# Antibody Fv variants against a Weissella helix-turn-helix domain protein

Target, a helix-turn-helix domain protein from Weissella: MYKRHLDLLAEDMKRFRRLHGYTLEDVGKITGLAKNSVYSIERNARTVLSVETIEVISKLFGMEPSVFYDKYVALYKVTDEEGTKKDQ

Starting Fv (heavy chain H: and light chain L:, each numbered sequentially): VH: EVQLVQSGAEVKKPGASVKVSCKASGYTFTNIKFHWVRQAPGQGLEWIGGIYPTIGRTFYRRKFQGRVTMTADTSTSTVYMELSSLRSEDTAVYYCARGSISGPFSLEYWGQGTLVTVSS VL: DVQVTQSPSSLSASVGDRVTITCRSSQSLVNLGGKYYLSWYLHKPGKAPQLLIYEASTRASGVPDRFSGSGSGTDFTLTISSLQPEDFATYYCQQGSSGLYTFGQGTKVEIK

Co-folded model of the target and the binder:
Amino acid sequence: MYKRHLDLLAEDMKRFRRLHGYTLEDVGKITGLAKNSVYSIERNARTVLSVETIEVISKLFGMEPSVFYDKYVALYKVTDEEGTKKDQ
Amino acid sequence: EVQLVQSGAEVKKPGASVKVSCKASGYTFTNIKFHWVRQAPGQGLEWIGGIYPTIGRTFYRRKFQGRVTMTADTSTSTVYMELSSLRSEDTAVYYCARGSISGPFSLEYWGQGTLVTVSS
Amino acid sequence: DVQVTQSPSSLSASVGDRVTITCRSSQSLVNLGGKYYLSWYLHKPGKAPQLLIYEASTRASGVPDRFSGSGSGTDFTLTISSLQPEDFATYYCQQGSSGLYTFGQGTKVEIK
Repeated sequence: MYKRHLDLLAEDMKRFRRLHGYTLEDVGKITGLAKNSVYSIERNARTVLSVETIEVISKLFGMEPSVFYDKYVALYKVTDEEGTKKDQ
Repeated sequence: EVQLVQSGAEVKKPGASVKVSCKASGYTFTNIKFHWVRQAPGQGLEWIGGIYPTIGRTFYRRKFQGRVTMTADTSTSTVYMELSSLRSEDTAVYYCARGSISGPFSLEYWGQGTLVTVSS
Repeated sequence: DVQVTQSPSSLSASVGDRVTITCRSSQSLVNLGGKYYLSWYLHKPGKAPQLLIYEASTRASGVPDRFSGSGSGTDFTLTISSLQPEDFATYYCQQGSSGLYTFGQGTKVEIK
């Protein structure tokens, strides 16, 4: 089964906004995204992103779109890892 | 080519205000952040604040909060910095700078500087 | 309130010398792409500052390859591999990790 790291994107968007002092409205105006779209991303309410959204958020982050895709969007296979939680 | 051209030198008395302009050319004037940086005699570079010019969102160093106002006029591709309640320690060269597309958290293009002298 | 501190405050060097300047940040400067919110500038009296390095290690356009940047996290280095006559200047690091940018105090590189 496959997932995307959209939970990581949600956390990184929140962290980015806090670090740079942006409101949701500021991000919407800078990227051209609707404020509710930015909010949805931060709530991890999305399962996919449009190409346009990938392009404008990657530019906001100062990141090449391909790097953004690999970090947040590319599918990865979810596996059961024995022992992963033992170090906790 | 991107160029930033600033207004000329100013001499002011303590308590006055100064408004420095920075006209941008050589690219489509978009929402790329502009910054103001100064250097007082014998001192290093000091960041004052920045503005996203098309939306008017500003960020000021706390030291300048309440004395600085940054604005932009998109119809003339010009950003402005106004510093009020001037003191002798505000004597400095004031630079405008623009971030870059490839390194948006750096200051790639710089104006020529504007000397502001505050003296009685 | 991210602070950056340079070392040394000044140095004397000869043409051809290898020069190393350090910059330390009060907080990690890692960006979301795995690079760093750290830039280096050259500044000569009477001229505007010039961007040399951004993202800690990427040379700006037109900057000679004798300038290199390195480091990670909180500790960063600008290296000039073979100092040239035009390199005698004051160098600044700058953090861009917040809406409030900060410059280091500067490092003056003087002719010995």

All structures and all gains or losses in binding were computed, and none was checked by experiment.

## Round 1: L:L32V + L:S97H

L:Leu32, in CDR-L1, lay against target Asp12, Phe16 and Phe61, and its backbone hydrogen-bonded to Lys71. L:Ser97, in CDR-L3, only grazed target Leu19 and His20.

The pair underperformed the starting design in silico. No reliable pose emerged; valine may be too short to reach the phenylalanines, but either mutation could have been responsible.

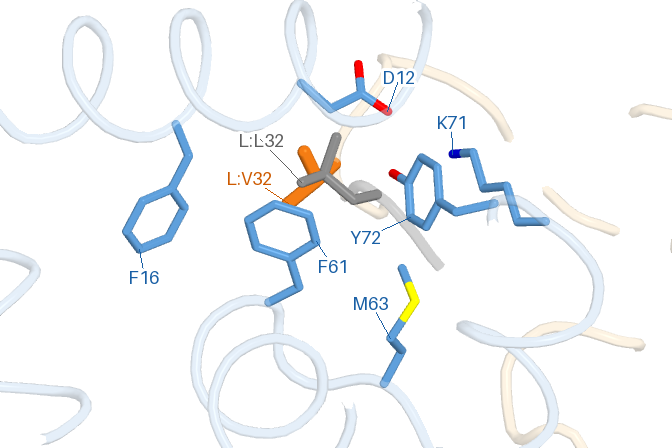
L:L32V near target Asp12, Phe16 and Phe61, with the old side chain gray, the new one orange and target residues blue. Throughout, dashed lines are the polar contacts of just the one model drawn; a bond that most other predictions lack is treated as absent in the text.

## Round 2: H:R57W + H:F59W

Two CDR-H2 residues became tryptophan. H:Arg57 had packed against target Asp26, formed a salt bridge with it and hydrogen-bonded to the Gly21 backbone. H:Phe59 had rested on target Tyr22.

The modelled interface deteriorated sharply, and the variant could not be placed with confidence. Tryptophan cannot form the salt bridge, which plausibly contributed, as might the bulk of two indole rings.

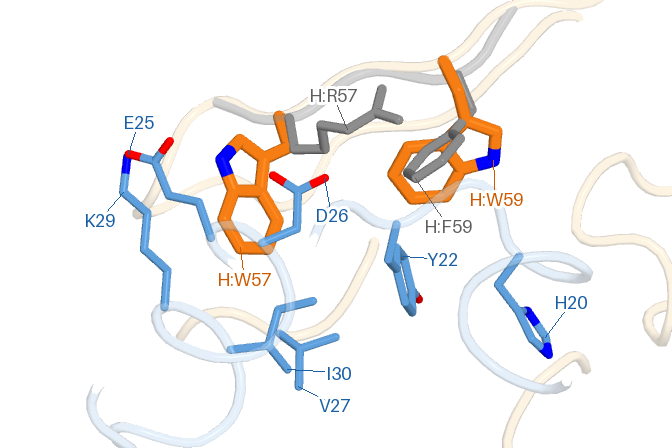
H:R57W + H:F59W overlaid on the earlier pose, near target Tyr22 and Asp26.

## Round 3: H:F59N + L:S97L

Asparagine replaced the H:Phe59 ring on target Tyr22, while leucine replaced L:Ser97 at the edge of target Leu19 and His20.

By the score, this variant was far inferior to the starting design. Its binding mode was uncertain. Lost aromatic packing and crowding in CDR-L3 are both possible causes.

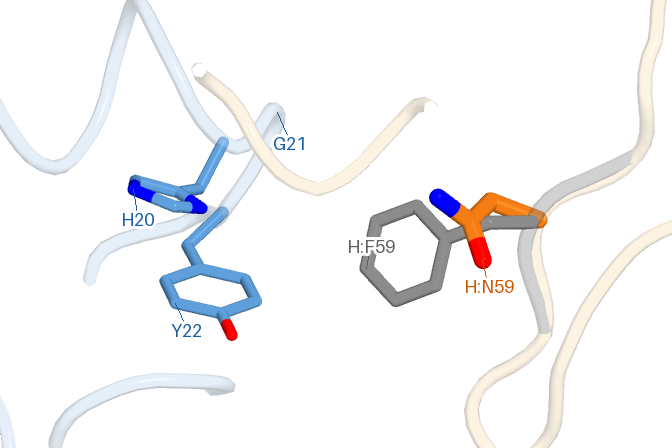
H:F59N overlaid on the earlier pose, beside target His20, Gly21 and Tyr22.

## Round 4: H:F105L + L:L32P

H:Phe105, in CDR-H3, contacted target Phe16, His20 and Phe61, sharing both phenylalanines with L:Leu32.

The variant underperformed in silico, leaving the starting design as the incumbent. There was no dependable pose to inspect, but changing both residues probably disturbed packing on this aromatic patch, and proline may also have strained CDR-L1.

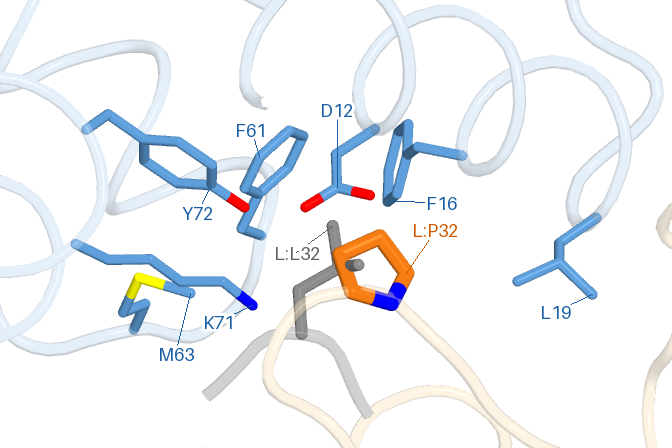
L:L32P with target Asp12, Phe16, Phe61 and Lys71.

## Round 5: L:Y37E + L:S98T

L:Tyr37, in CDR-L1, made only glancing contact with target Phe16, Leu19 and His20. L:Ser98, in CDR-L3, brushed the latter two.

The modelled interface improved, and the pair was carried forward. L:Thr98 now packed against target Leu19, whereas L:Glu37 had no consistent partner. Threonine's extra methyl group suits a leucine surface and may explain the gain, although the two mutations were not separated here.

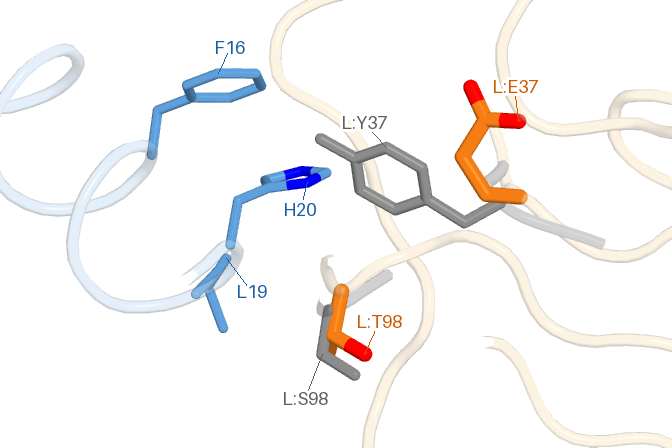
L:Y37E + L:S98T near target Phe16, Leu19 and His20.

## Round 6: L:G33F

A phenyl ring was added at L:Gly33, a CDR-L1 residue that scarcely reached target Met63.

The mutant underperformed the new incumbent by a wide margin in silico. It gave no trustworthy pose, so the contacts do not explain the result.

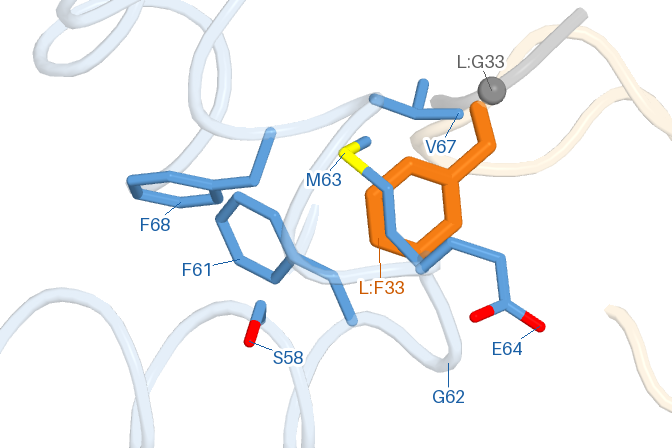
L:G33F overlaid on the earlier pose, near target Phe61, Gly62 and Met63.

## Round 7: L:L32G

This mutation removed the L:Leu32 side chain from target Asp12, Phe16 and Phe61.

The result was inferior by the score. The pose shifted, and L:Gly32 held no lasting contact, not even the backbone hydrogen bond to target Lys71. Leucine therefore seems both to cover the hydrophobic patch and to hold its loop in position.

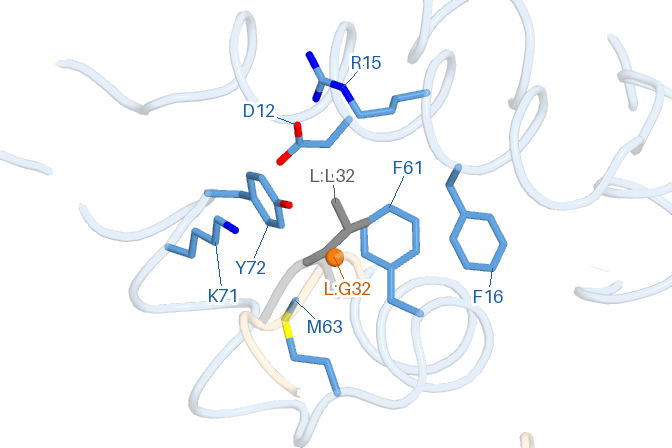
L:L32G with target Asp12, Phe16, Phe61 and Lys71.

## Round 8: L:S97T + L:T98A

L:Ser97, on the fringe of target Leu19 and His20, gained a methyl group. L:Thr98, which leaned on target Leu19, was cut back to alanine.

A large deterioration of the modelled interface followed, with no well-defined pose. Alanine probably gave up the Leu19 packing, and a branched residue at L:97 may have fitted poorly.

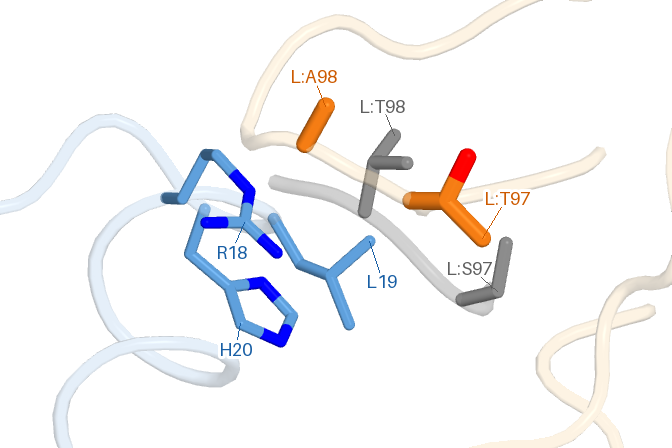
L:S97T + L:T98A beside target Arg18, Leu19 and His20.

## Round 9: H:F105L

This mutation from round 4 was now made alone. In the incumbent, H:Phe105 touched target Phe16, His20, Phe61 and Gly62.

Leucine proved far inferior by the score, and the complex could not be modelled confidently. Hydrophobicity alone was apparently insufficient; a broad, flat ring likely fits better among the target's aromatic side chains.

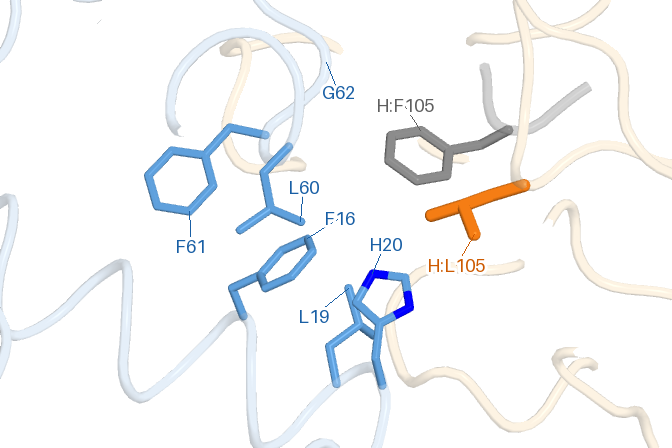
H:F105L among target Phe16, His20, Phe61 and Gly62.

## Round 10: L:S97Q + L:G99H

Larger polar residues replaced L:Ser97 and L:Gly99 in CDR-L3, both of which had only skimmed target Leu19 and His20.

In silico, the variant underperformed heavily. No credible pose was obtained. These positions may have little spare room, or the loop may depend on glycine's backbone freedom.

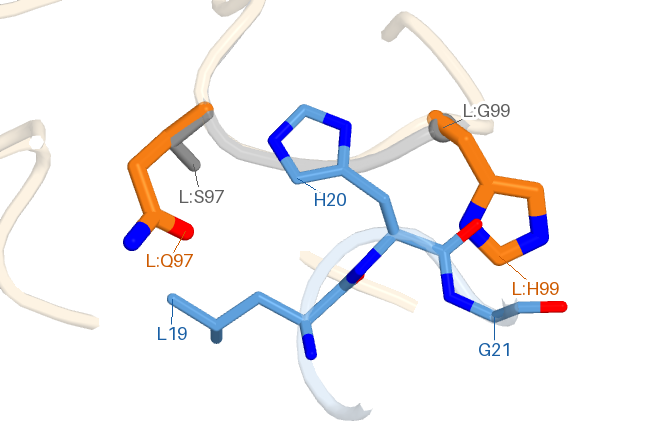
L:S97Q + L:G99H overlaid on the earlier pose, near target Leu19, His20 and Gly21.

## Round 11: H:F105Y + L:T98S

H:Phe105, set against target Phe16, His20, Phe61 and Gly62, gained a hydroxyl. L:Thr98, on target Leu19, reverted to serine.

The modelled interface deteriorated. H:Tyr105 kept only the packing on target His20, while hydrogen-bonding to the Leu60 backbone. L:Ser98 hardly reached target Leu19 and His20, although L:Gly99 gained a backbone-to-backbone hydrogen bond with Leu19. The new hydrogen bonds apparently did not repay the lost nonpolar packing.

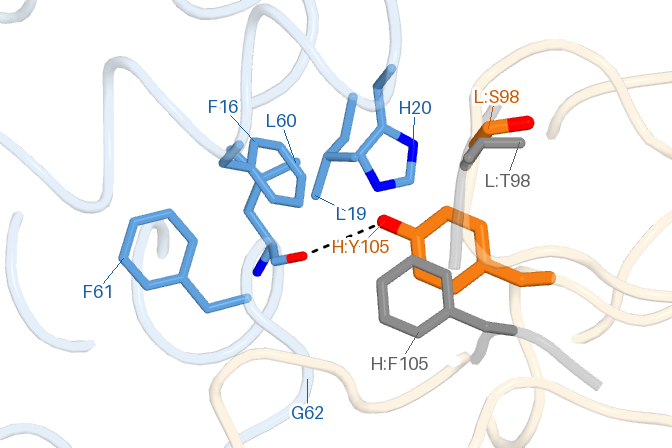
H:F105Y + L:T98S with target Phe16, Leu19, His20, Leu60 and Phe61.

## Round 12: L:L32Y

Tyrosine took the place of L:Leu32 against target Asp12, Phe16 and Phe61.

By the score it was far inferior to the incumbent, and its placement was unresolved. Together with round 7, this suggests a site selective for size and shape, with glycine too small and tyrosine too bulky or polar.

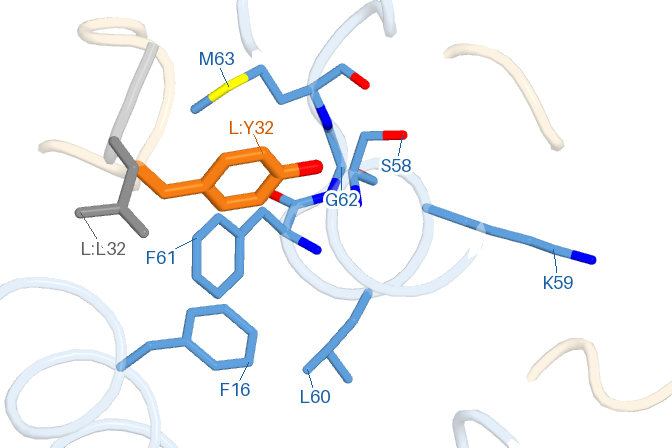
L:L32Y overlaid on the earlier pose, near target Phe16, Phe61 and Met63.

## Round 13: L:L32I + L:G99S

L:Leu32, on target Asp12, Phe16 and Phe61, became its isomer. L:Gly99, in marginal contact with target Leu19 and His20, became serine.

The pair underperformed severely in silico and yielded no reliable pose. Branching nearer the backbone at L:32, or a side chain at L:99, may have been enough to upset the fit.

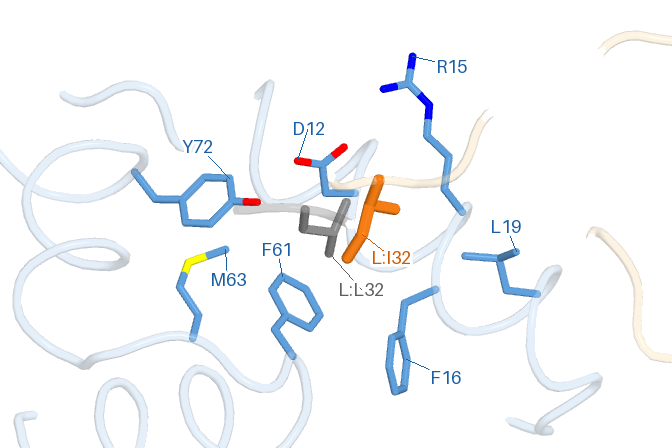
L:L32I with target Asp12, Arg15, Phe16 and Phe61.

## Round 14: H:Y52L

H:Tyr52, in CDR-H2, hydrogen-bonded to target Tyr22 and lay against both Tyr22 and Ile30.

The leucine variant outperformed the incumbent in silico and replaced it. H:Leu52 kept both packing partners without the hydrogen bond. Elsewhere, H:Asn31 gained a hydrogen bond to the target Ile30 backbone, and the L:Gly99 backbone bonded to that of target Leu19. The smaller side chain may have let neighbouring loops settle closer.

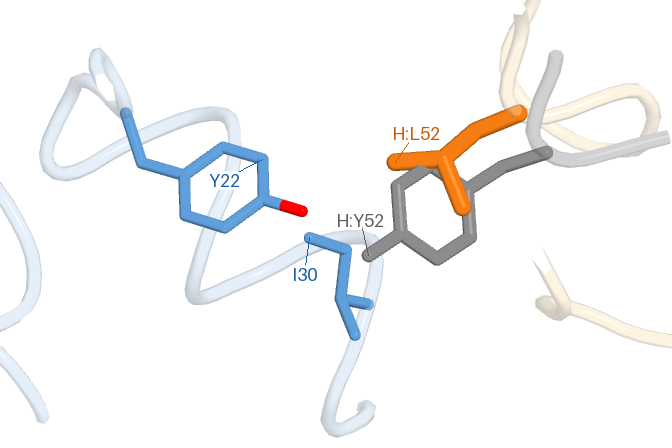
H:Y52L beside target Tyr22 and Ile30.

## Round 15: L:G33F + L:G96V

Two glycines received hydrophobic side chains. L:Gly33 had lightly touched target Met63, and L:Gly96, in CDR-L3, had just reached target His20.

This pair was superior by the score, and both mutations were kept. L:Phe33 packed against target Met63, while L:Val96 only grazed Leu19. The pose shifted: H:Lys33 now hydrogen-bonded to the side chain and backbone of target His20 and rested on Tyr22. In exchange, H:Asn31 lost its hydrogen bond to target Ile30, and H:Phe105 left Phe16 and Phe61.

Aromatic rings pair well with methionine, but L:G33F alone had fared much worse in round 6. Its value therefore seems to depend on L:G96V, H:Y52L or both, perhaps through the altered pose.

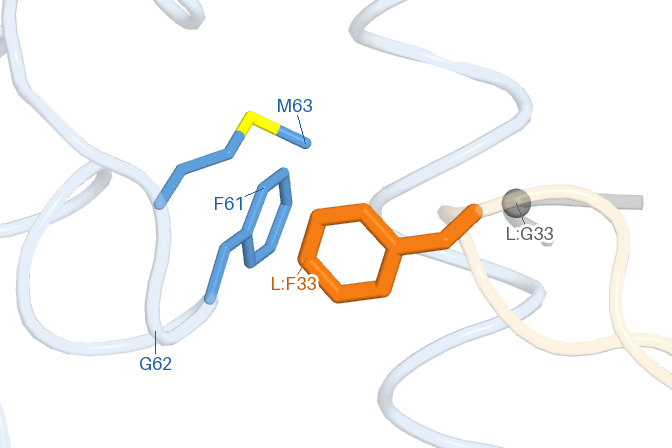
L:G33F near target Phe61, Gly62 and Met63, with the old binder overlaid on the new pose.

## Round 16: H:F59L + L:L32Q

H:Phe59 now covered target Gly21 and Tyr22. L:Leu32 contacted target Asp12, Arg15, Phe16, Phe61 and Met63, retaining its backbone hydrogen bond to Lys71.

The modelled interface deteriorated, and the incumbent stood. H:Leu59 merely brushed target His20 and Gly21. L:Gln32 kept target Asp12, Phe61 and Lys71 and added a hydrogen bond to the Phe61 backbone, but lost Arg15, Phe16 and Met63. The lost packing probably outweighed that bond and the new contacts of H:Lys33 with target His20 and L:Glu37 with target Leu19.

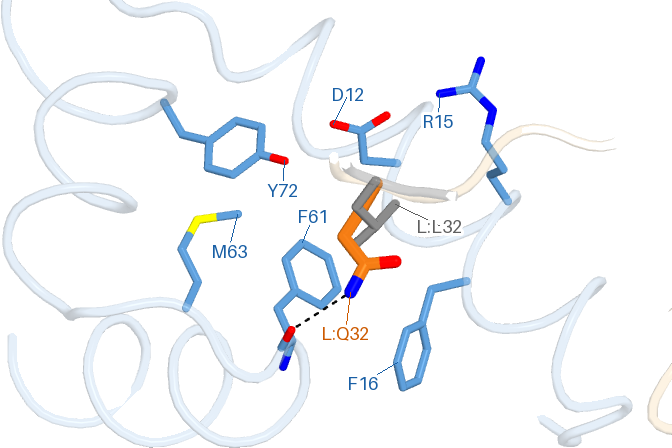
L:L32Q with target Asp12, Arg15, Phe16, Phe61 and Met63.

## Final design: H:Y52L + L:G33F + L:Y37E + L:G96V + L:S98T

The round 15 variant was the best overall, far superior to the start by the score and with a confidently predicted interface.

Final sequence: VH: EVQLVQSGAEVKKPGASVKVSCKASGYTFTNIKFHWVRQAPGQGLEWIGGILPTIGRTFYRRKFQGRVTMTADTSTSTVYMELSSLRSEDTAVYYCARGSISGPFSLEYWGQGTLVTVSS VL: DVQVTQSPSSLSASVGDRVTITCRSSQSLVNLFGKYELSWYLHKPGKAPQLLIYEASTRASGVPDRFSGSGSGTDFTLTISSLQPEDFATYYCQQVSTGLYTFGQGTKVEIK

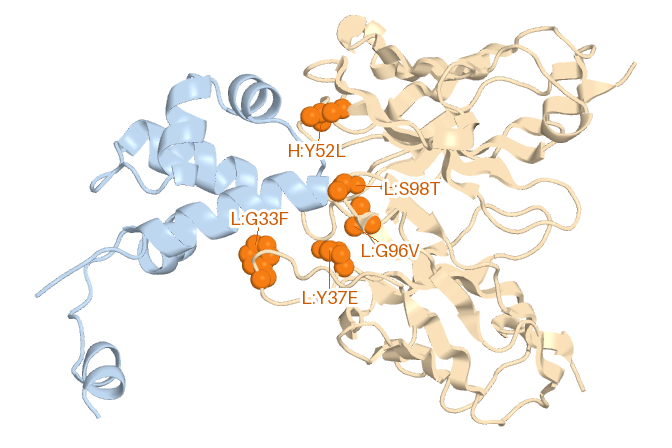
The final complex, with the target pale blue, the binder pale orange and side chains that differ from the start as orange spheres.

## What the predictions favor

On the light chain, the predictions favored leucine at L:32, covering target Phe16, Phe61 and Met63. Glycine and tyrosine underperformed there alone, as did valine, isoleucine, proline and glutamine in pairs. L:Phe33 on target Met63 was favored only alongside H:Leu52 and L:Val96. In the final model, L:Thr98 and L:Gly99 bonded backbone to backbone with target Arg18 and Leu19, against which L:Leu29 also packed.

On the heavy chain, they favored hydrophobic H:Leu52, H:Ile55 and H:Phe59 around target Tyr22 and Ile30, a positive H:Arg57 opposite target Asp26, and H:Lys33 hydrogen-bonding to target His20. Phenylalanine was preferred at H:105, finally resting on target Leu19 and His20, though its substitutes were tested only before the round 15 shift.

The predictions argue against trading nonpolar packing for extra hydrogen bonds. On the evidence of paired mutations only, they also discourage replacing H:Arg57 or H:Phe59 and enlarging L:Ser97 or L:Gly99.